The starting design is a 122-residue nanobody that sits against strands and loops of bacterial dTDP-4-dehydrorhamnose 3,5-epimerase, using its three complementarity-determining regions (CDRs) and part of its framework. All structures and outcomes here come from computation, not from measurement.

Target sequence: MQSLDKNQIFESVRTDLFVQNYQKPEQIEGVKIVQFKQFTGEDGTFEDMIRLDDTGHLQLFPDFQLKQINRSKVLAGTVKAWHIHFNQEDLWYVPPEDHMILGLWDTRENSTTKDVKMRVVMGAGMSQWVYVPRGVAHGVVNVNNKTGTIIYLVNQQYDINQPDEYRLSWDKAGKDFWEIKKG

Starting nanobody: QVQLQESGGGLVQPGGSLRLSCSASGSVFDILPMGWYRQALGKQRELVANILIQGDAYYIDSVKGRFTISRDNAKNMVYLQMNSLKPEDTAVYFCNALGAGGSGVYGFQNYWGQGTQVTVSS

A model of the two together, with the target as the first chain:
């Protein structure tokens, strides 16, 4: 059985070879990711996304006091970032039929992970909730070729007189942060 | 199927301590949170504490600082250490596990133990 030695790849290519690293990326303090299942049959799909117990606690996130559910649509190739809440906490979900990258940036002064950034693939055949603590900046890019959906739960109702929705320019964490990885 | 079995309940004086244990057997690979609920006479069952597989714990306000939940994933065990017990803690305590769903089961599945009585009385 024949195999190639590394010297059989010419030098200008060989010196740039690397082995793909699948190590877990850096983790922002307090961000939580919980996966669940989509069930597929001949008649379509089903997801049991989140349950409340008899006293109204979310069983996967019992400290999260659900106050409002939102749906947002993101056009193909669009970046929607950055969002920061001082009091609000979020739970984010993207349907498995969609494909987005959730960007997270820990802008909290007293965090052990201050200035850490995360990129979380959402959808793409996965069903998951991502908990975003207050003070963690967040946004998305839709990397699919069709409009995608975000469903997110929040622990405060929107108040037009005192909105807890603040923005930074989409490129504040660097213009290349939202670029699709070239594999 | 997952089967849950509690132990450690009993009668204790106010200020006393008990340790509840819950073992999970069967198809335990899909278990997400495990936790403890309690039901006092004439009341609806309420969450006491839960713990995710990663070890993140939550407690209701009335037990914070007195109760500690812990989890041994290798043995599929969850424990509730109850200190400084008060008469208001008297209830049947139920172990709960939330399964992610598996072969032949659509959606999440709640599994419950049969309950263990905790009585705090002088």
């Amino acid at each position: 059985m024949q195999s190639l030695d590394k010297n059989q790849i010419f030098e200008s290519v060989r010196t740039d070879l690397f082995v793909q690293n699948y190590q877990k990326p850096e983790q922002i303090e307090g961000v939580k990711i919980v996966q669940f299942k989509q069930f597929t049959g001949e008649d379509g799909t089903f997801e049991d996304m989140i349950r409340l117990d008899d006293t109204g606690h979310l069983q996967l996130f019992p400290d999260f006091q659900l106050k409002q559910i939102n749906r947002s649509k993101v056009l193909a190739g669009t970046v929607k970032a950055w969002h920061i809440h001082f009091n609000q906490e979020d739970l984010w979900y993207v349907p498995p039929e969609d494909h987005m990258i959730l960007g997270l940036w820990d802008t909290r002064e007293n965090s052990t992970t201050k200035d850490v950034k995360m990129r979380v693939v959402m959808g793409a055949g996965m069903s998951q909730w991502v908990y975003v603590p207050r003070g963690v900046a967040h946004g998305v890019v839709n990397v699919n070729n069709k409009t995608g959906t975000i469903i997110y739960l929040v622990n405060q109702q929107y108040d037009i007189n005192q909105p807890d929705e603040y923005r930074l320019s989409w490129d504040k964490a660097g213009k290349d942060f939202w670029e699709i990885k070239k594999g | 199927q997952v089967q849950l079995q509690e132990s450690g309940g009993g009668l204790v004086q106010p200020g006393g301590s008990l340790r509840l244990s819950c073992s999970a057997s069967g198809s335990v690979f899909d278990i997400l949170p495990m936790g403890w609920y309690r039901q006092a006479l004439g009341k609806q069952r309420e969450l006491v504490a839960n713990i995710l597989i990663q070890g993140d714990a939550y407690y209701i306000d009335s037990v914070k600082g007195r109760f500690t939940i812990s989890r041994d994933n290798a043995k599929n065990m969850v424990y509730l250490q109850m200190n400084s017990l008060k008469p208001e803690d008297t209830a049947v305590y139920f172990c709960n596990a939330l399964g992610a769903g598996g072969s032949g089961v659509y959606g999440f599945q709640n599994y419950w133990g049969q309950g263990t009585q905790v009585t705090v009385s002088s």

Residues are numbered sequentially along each chain, not by an antibody scheme. In CDR3, the binder's Phe108 rests against the target's Phe36, Asp48, Arg51 and Leu60, while nearby Tyr106 meets target Phe39 and Phe46. Binder Asn50 and Asn110 form hydrogen bonds with target Gln59, and binder Asp30 makes a salt bridge with target Lys37. Framework residues reach target Asp53 and Asp54. Each variant is made from, and compared with, the best design so far, called the template.

## Variant 1: CDR2 and CDR3

Ile53Ser, Gln54Asn, Phe108Met and Asn110Asp are predicted to weaken binding greatly. The variant has no reliable modelled placement, so only the old contacts offer clues. Binder residues 53 and 54 hardly engage the target. The likelier causes are flexible methionine replacing a well-packed ring and a negative charge arriving beside target Gln59.

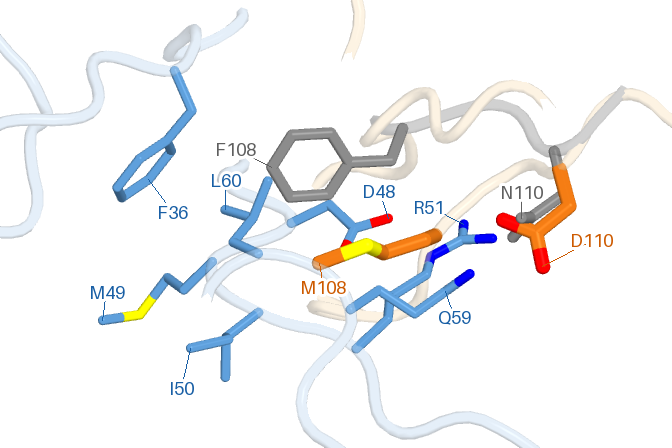
Phe108Met and Asn110Asp, overlaid on the template's pose near target Phe36, Asp48, Arg51 and Gln59, with old side chains gray, new ones orange and target residues blue. Only one of the repeated predictions is pictured each time, with dashes for its possible hydrogen bonds; the discussion ignores those that don't recur across predictions.

## Variant 2: all three CDRs

The predicted effect of Leu32Ile, Asp56Glu, Tyr58Leu and Phe108Trp is strongly negative, and the complex cannot be modelled with confidence. Tryptophan may be too bulky for the space by target Phe36 and Arg51. Leucine also lacks the flat ring that binder Tyr58 lays against target His57, Pro62 and Asp63, although neither change is tested alone.

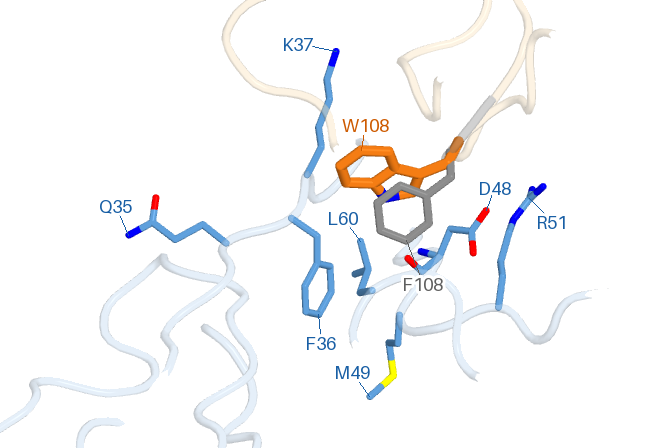
Phe108Trp among target Phe36, Asp48, Arg51 and Leu60.

## Variant 3: aliphatic exchanges

Leu52Ile, Leu98Val and Val105Ile are predicted to diminish binding sharply, leaving no dependable pose. In the template, Leu98 lies against target Gln59, whereas the other two residues only graze the surface. Shortening residue 98 may remove useful support, but the contacts do not fully explain so large a loss.

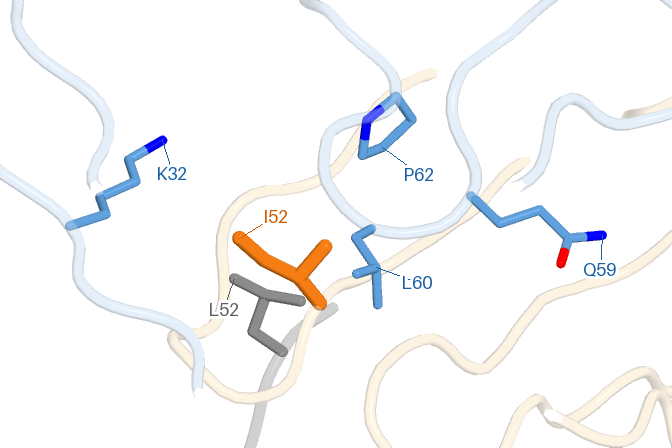
Leu52Ile near target Lys32, Gln59, Leu60 and Pro62.

## Variant 4: two amides

With Gln54Asn and Asn110Asp, predicted binding weakens greatly. No convincing pose emerges, so this half of variant 1 does harm even with Phe108 intact. Binder Gln54 only brushes target Ile33, while Asn110 hydrogen-bonds to target Gln59. Aspartate cannot donate a side-chain hydrogen bond as asparagine can, making position 110 the stronger suspect.

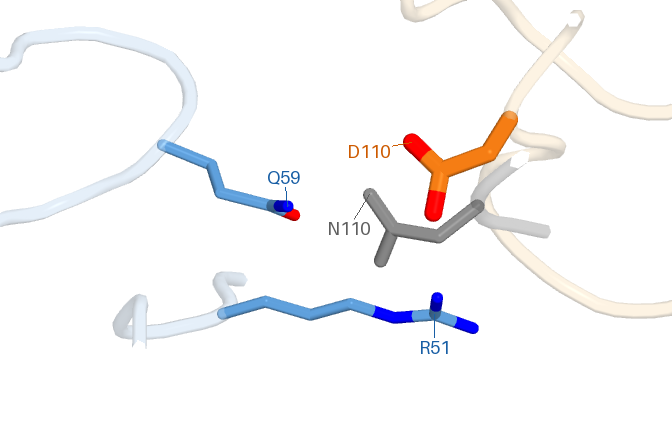
Asn110Asp beside target Arg51 and Gln59.

## Variant 5: the ends of CDR2

Asn50Ile with Tyr58Asp has a large negative predicted effect, and the binder's placement becomes uncertain. Isoleucine cannot reproduce the hydrogen bond from Asn50 to the backbone of target Gln59. Aspartate removes a ring from target Pro62 and brings like charge near target Asp63. Either change could account for the loss.

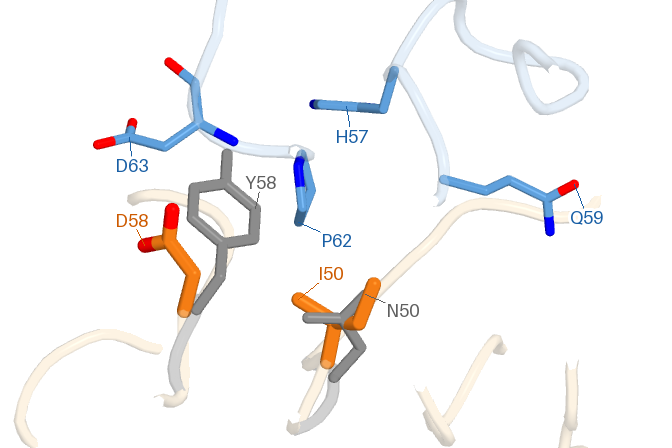
Tyr58Asp and Asn50Ile, overlaid on the template's pose near target His57, Gln59, Pro62 and Asp63.

## Variant 6: replacing two rings

Pro33Ala and Tyr106Ile are predicted to strengthen binding, and both enter the template. Each new residue actually touches less: Ala33 only skims target Gln59 and Leu60, and Ile106 keeps target Phe46 but releases Phe39. However, binder Leu52 now settles against target Leu60, and binder Phe108 reaches Phe39. The smaller side chains may let their neighbours fit more closely.

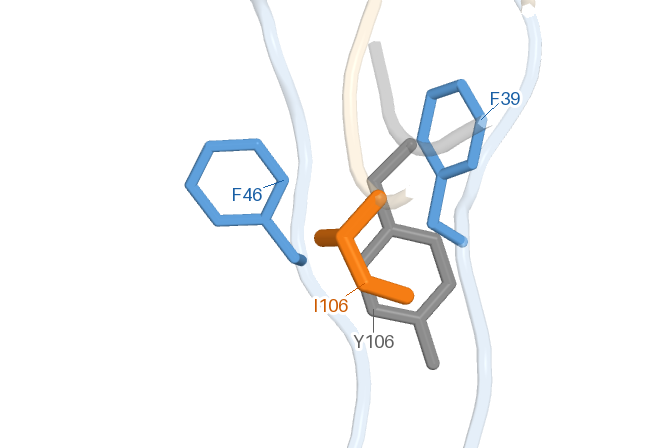
Tyr106Ile beside target Phe39 and Phe46.

## Variant 7: CDR2 and CDR3 again

Together, Leu52Ile, Gln54Asn, Gly104Lys and Phe108Tyr are predicted to boost binding, and all four are carried forward. Tyr108 retains packing against target Phe36, Phe39 and Asp48 and gains a hydrogen bond to the backbone of target Lys37, plausibly through its new hydroxyl. Ile52 stays on target Leu60, while Asn54 and Lys104 make little or no contact.

The gain comes despite losing the Asp30 salt bridge and hydrogen bonds to target Asp48, Asp54 and Gln59. Tyrosine is an attractive explanation, though it is not isolated. Leu52Ile and Gln54Asn are tolerated here, which points toward their companions as the trouble in variants 3 and 4.

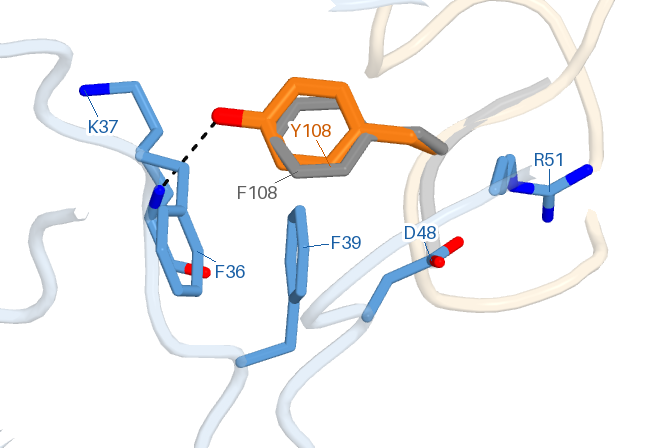
Phe108Tyr among target Phe36, Lys37, Phe39, Asp48 and Arg51.

## Variant 8: redistributing tyrosines

Phe29Tyr, Leu32Tyr and Tyr58Asn are predicted to diminish binding. Binder residue 29 loses its contact with target Lys37, and residue 32 shifts from target Leu60 to Phe36. The smaller Asn58 still meets target Pro62 but no longer Asp63. Hydrogen bonds to target Gln59 and Asp48 return, apparently without making up for the lost packing.

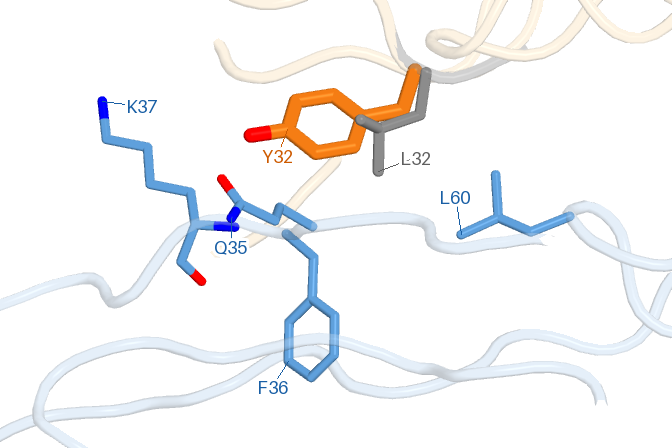
Leu32Tyr near target Gln35, Phe36, Lys37 and Leu60.

## Variant 9: glycines and nonpolar residues

For Leu32Gly, Tyr58Gly, Asn96Ile and Tyr108Phe, the predicted effect is severely negative, with no trustworthy pose. The glycines strip away side chains that cover target Leu60, Pro62 and Asp63, and may loosen the binder's backbone. The other substitutions remove polar groups where the template hydrogen-bonds to target Gln59 and Lys37. These losses cannot be separated.

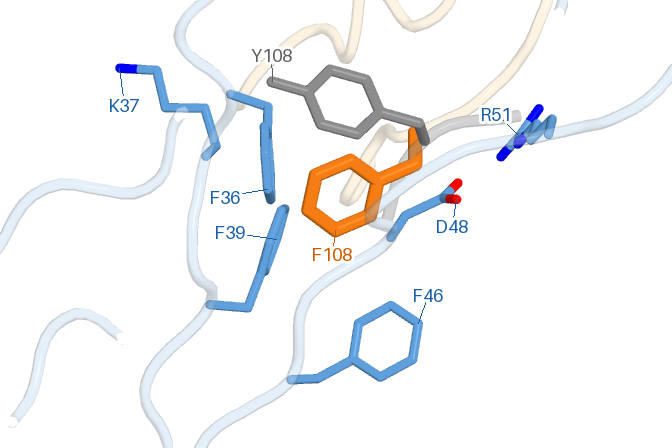
Tyr108Phe among target Phe36, Lys37, Phe39 and Asp48.

## Variant 10: branching and polarity

Leu32Ile, Ile52Gln and Ile106Thr are predicted to weaken binding. Binder residues 32 and 52 both stay on target Leu60, and Gln52 adds a hydrogen bond to the backbone of target Gln59. Thr106, however, only grazes target Phe39, where isoleucine rests in the template. Burying a polar group costs it contact with water, which a new hydrogen bond may not repay on this nonpolar surface.

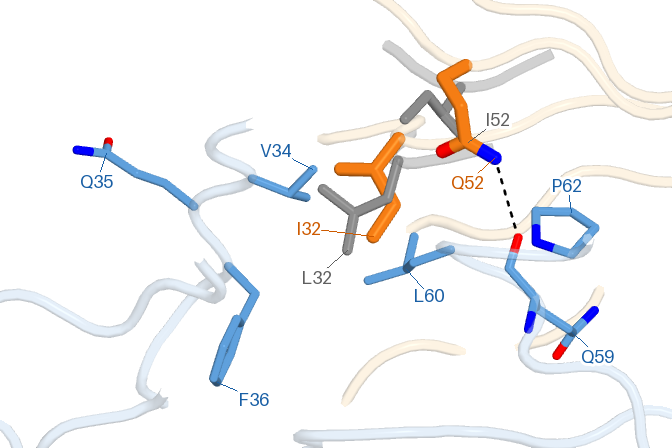
Ile52Gln and Leu32Ile near target Val34, Phe36, Gln59 and Leu60.

## Variant 11: enlarging small residues

The predicted effect of Ala57Ile, Gly101Pro and Gly107Leu is positive, and this variant becomes the template. Leu107 puts a hydrophobic side chain against target Phe46, which glycine scarcely reaches. Ile57 and Pro101 make no lasting target contact, although proline may stiffen CDR3. Elsewhere, binder Leu32 gains target Phe36, and hydrogen bonds to the backbones of target Asp54 and Gln59 return as one to Asp53 disappears. The credit belongs to the three substitutions as a group.

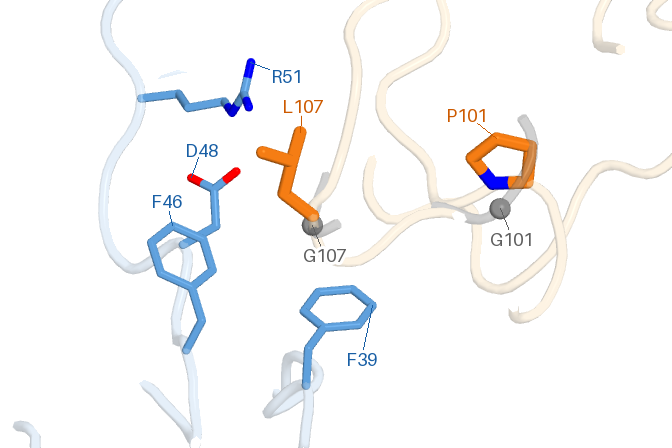
Gly107Leu and Gly101Pro with target Phe39, Phe46, Asp48 and Arg51.

## Variant 12: introducing two rings

Leu32Phe and Asn50His are predicted to diminish binding greatly, and no reliable pose is found. In the template, Leu32 fits against target Phe36 and Leu60, while Asn50 bonds to the backbone of target Gln59. Larger, rigid rings may crowd the first site or spoil the hydrogen-bond geometry at the second.

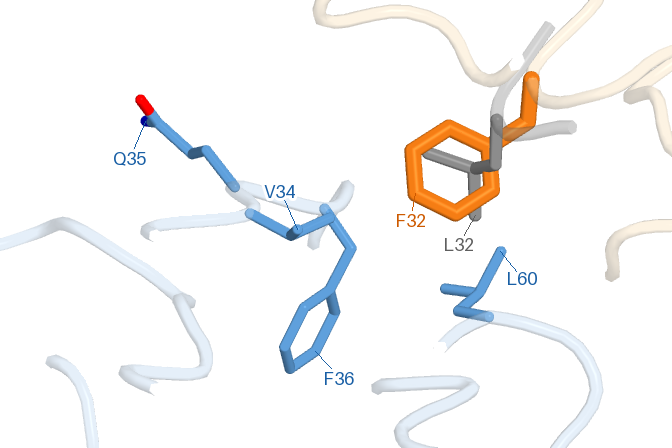
Leu32Phe near target Val34, Gln35, Phe36 and Leu60.

## Variant 13: charge and shape

Combining Asn50Lys, Ile52Leu and Leu107Tyr has a strongly negative predicted effect. Lys50 still bonds to the backbone of target Gln59, and Tyr107 still meets target Phe46. However, binder residues 52 and 54 both leave target Val34, binder Arg45 loses its salt bridge with target Asp54, and binder Leu98 parts from target Arg51. Such scattered losses suggest a disturbed fit, perhaps from accommodating the long, charged lysine.

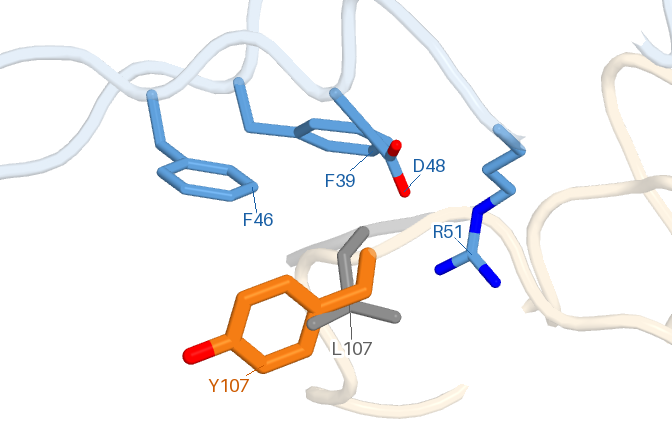
Leu107Tyr with target Phe39, Phe46, Asp48 and Arg51.

## Variant 14: larger side chains

Asn54Met, Asp56Tyr and Leu107Phe are predicted to weaken binding. Met54 gives up a hydrogen bond to the backbone of target Ile33 and contact with Val34, but binder Tyr56 takes over both. Phe107 keeps target Phe46 and adds Asp48, while binder Gln44 loses its bond to target Asp54. The contacts offer no clear explanation, a reminder that touching more of the target need not help.

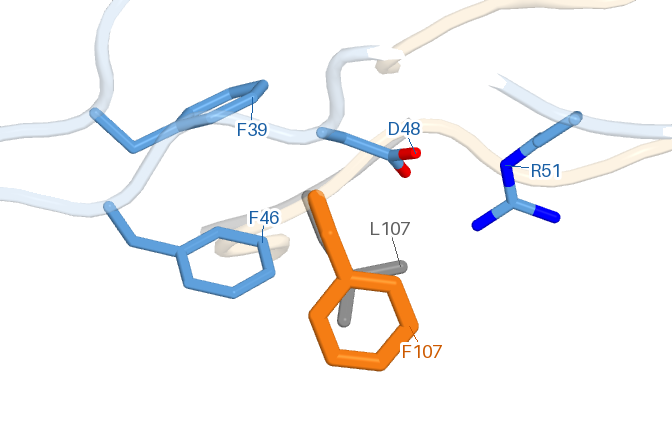
Leu107Phe with target Phe39, Phe46, Asp48 and Arg51.

## Variant 15: within CDR3

Asn96Phe and Ile106Ala have an essentially neutral predicted effect, so the template is kept. Phe96 lies more fully against target Gln59, and binder Asn110 switches its hydrogen bond from Gln59 to target Arg51. Ile106 only brushes target Phe39 and Phe46 in this template, so trimming it may cost little, although opposing effects could also cancel.

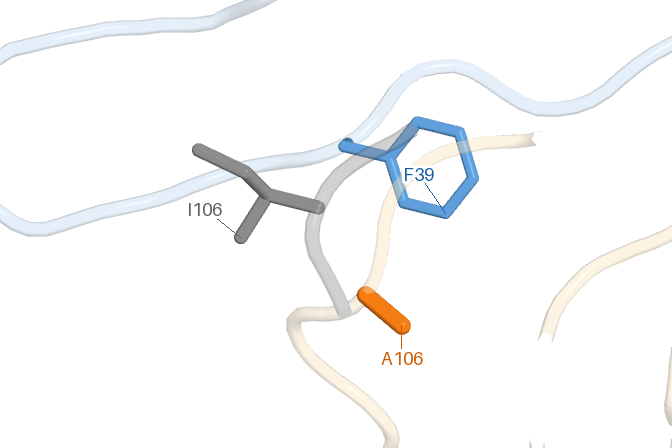
Ile106Ala beside target Phe39.

## Variant 16: CDR1 and CDR3

Asp30Ile, Leu32Lys, Asn96Tyr and Ile106Asn are predicted to weaken binding severely, leaving the pose unresolved. Of the four original binder residues, only Leu32 is in firm contact with the target. Placing a charged lysine against hydrophobic target Phe36 and Leu60 is therefore the most plausible cause.

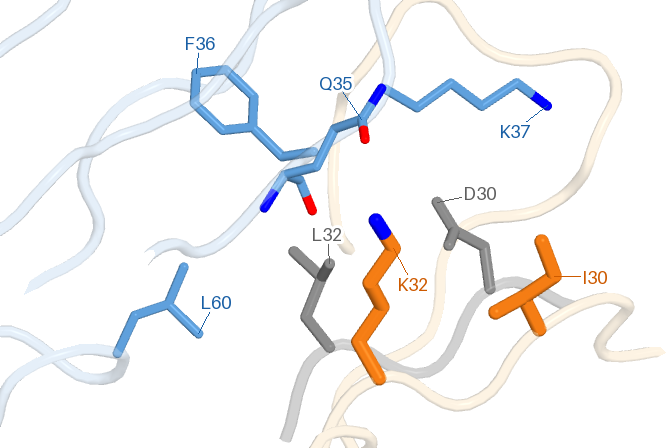
Leu32Lys and Asp30Ile, overlaid on the template's pose near target Gln35, Phe36, Lys37 and Leu60.

## What this target wants from a binder

The best design is variant 11, which carries Pro33Ala, Leu52Ile, Gln54Asn, Ala57Ile, Gly101Pro, Gly104Lys, Tyr106Ile, Gly107Leu and Phe108Tyr. Its predicted binding is far stronger than that of the starting design, and its interface is modelled with moderate confidence.

Final nanobody: QVQLQESGGGLVQPGGSLRLSCSASGSVFDILAMGWYRQALGKQRELVANIIINGDIYYIDSVKGRFTISRDNAKNMVYLQMNSLKPEDTAVYFCNALGAPGSKVILYQNYWGQGTQVTVSS

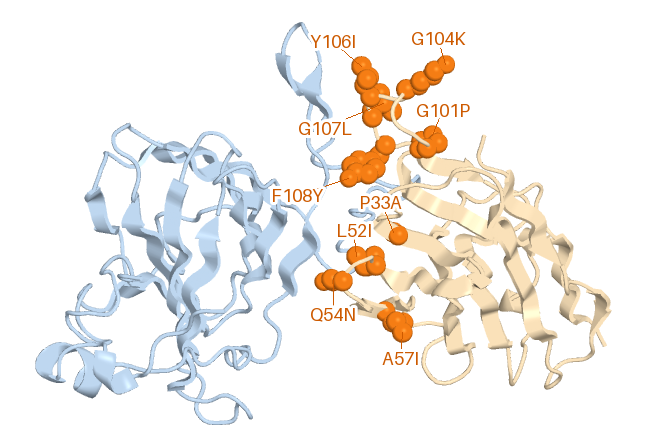
The final complex, with the target pale blue, the binder pale orange and side chains that differ from the start shown as orange spheres.

The predictions favor a binder that covers the target's hydrophobic residues with closely fitted side chains. In CDR3, this means tyrosine at 108, lying against target Phe36 and Phe39 while bonding to the Lys37 backbone, and leucine at 107 against target Phe46. Position 106 appears not to need a large ring. Binder Leu32 and Ile52 supply medium-sized aliphatic groups for target Val34, Phe36 and Leu60.

Around this core, the predictions favor neutral asparagines at binder positions 50 and 110 for target Gln59, and tyrosine at 58 against target Pro62 and Asp63. Framework Tyr37, Gln44 and Arg45 meet the target's acidic Asp53 and Asp54, but are never varied.

Because the substitutions come in groups, these individual preferences remain inferences. Still, every variant that replaces binder Leu32, Asn50, Tyr58 or Asn110 is predicted to bind more weakly, as are those with an aromatic ring at 107 or with methionine or tryptophan at 108. The predictions favor avoiding those changes, and keeping nonpolar packing intact when adding a hydrogen bond.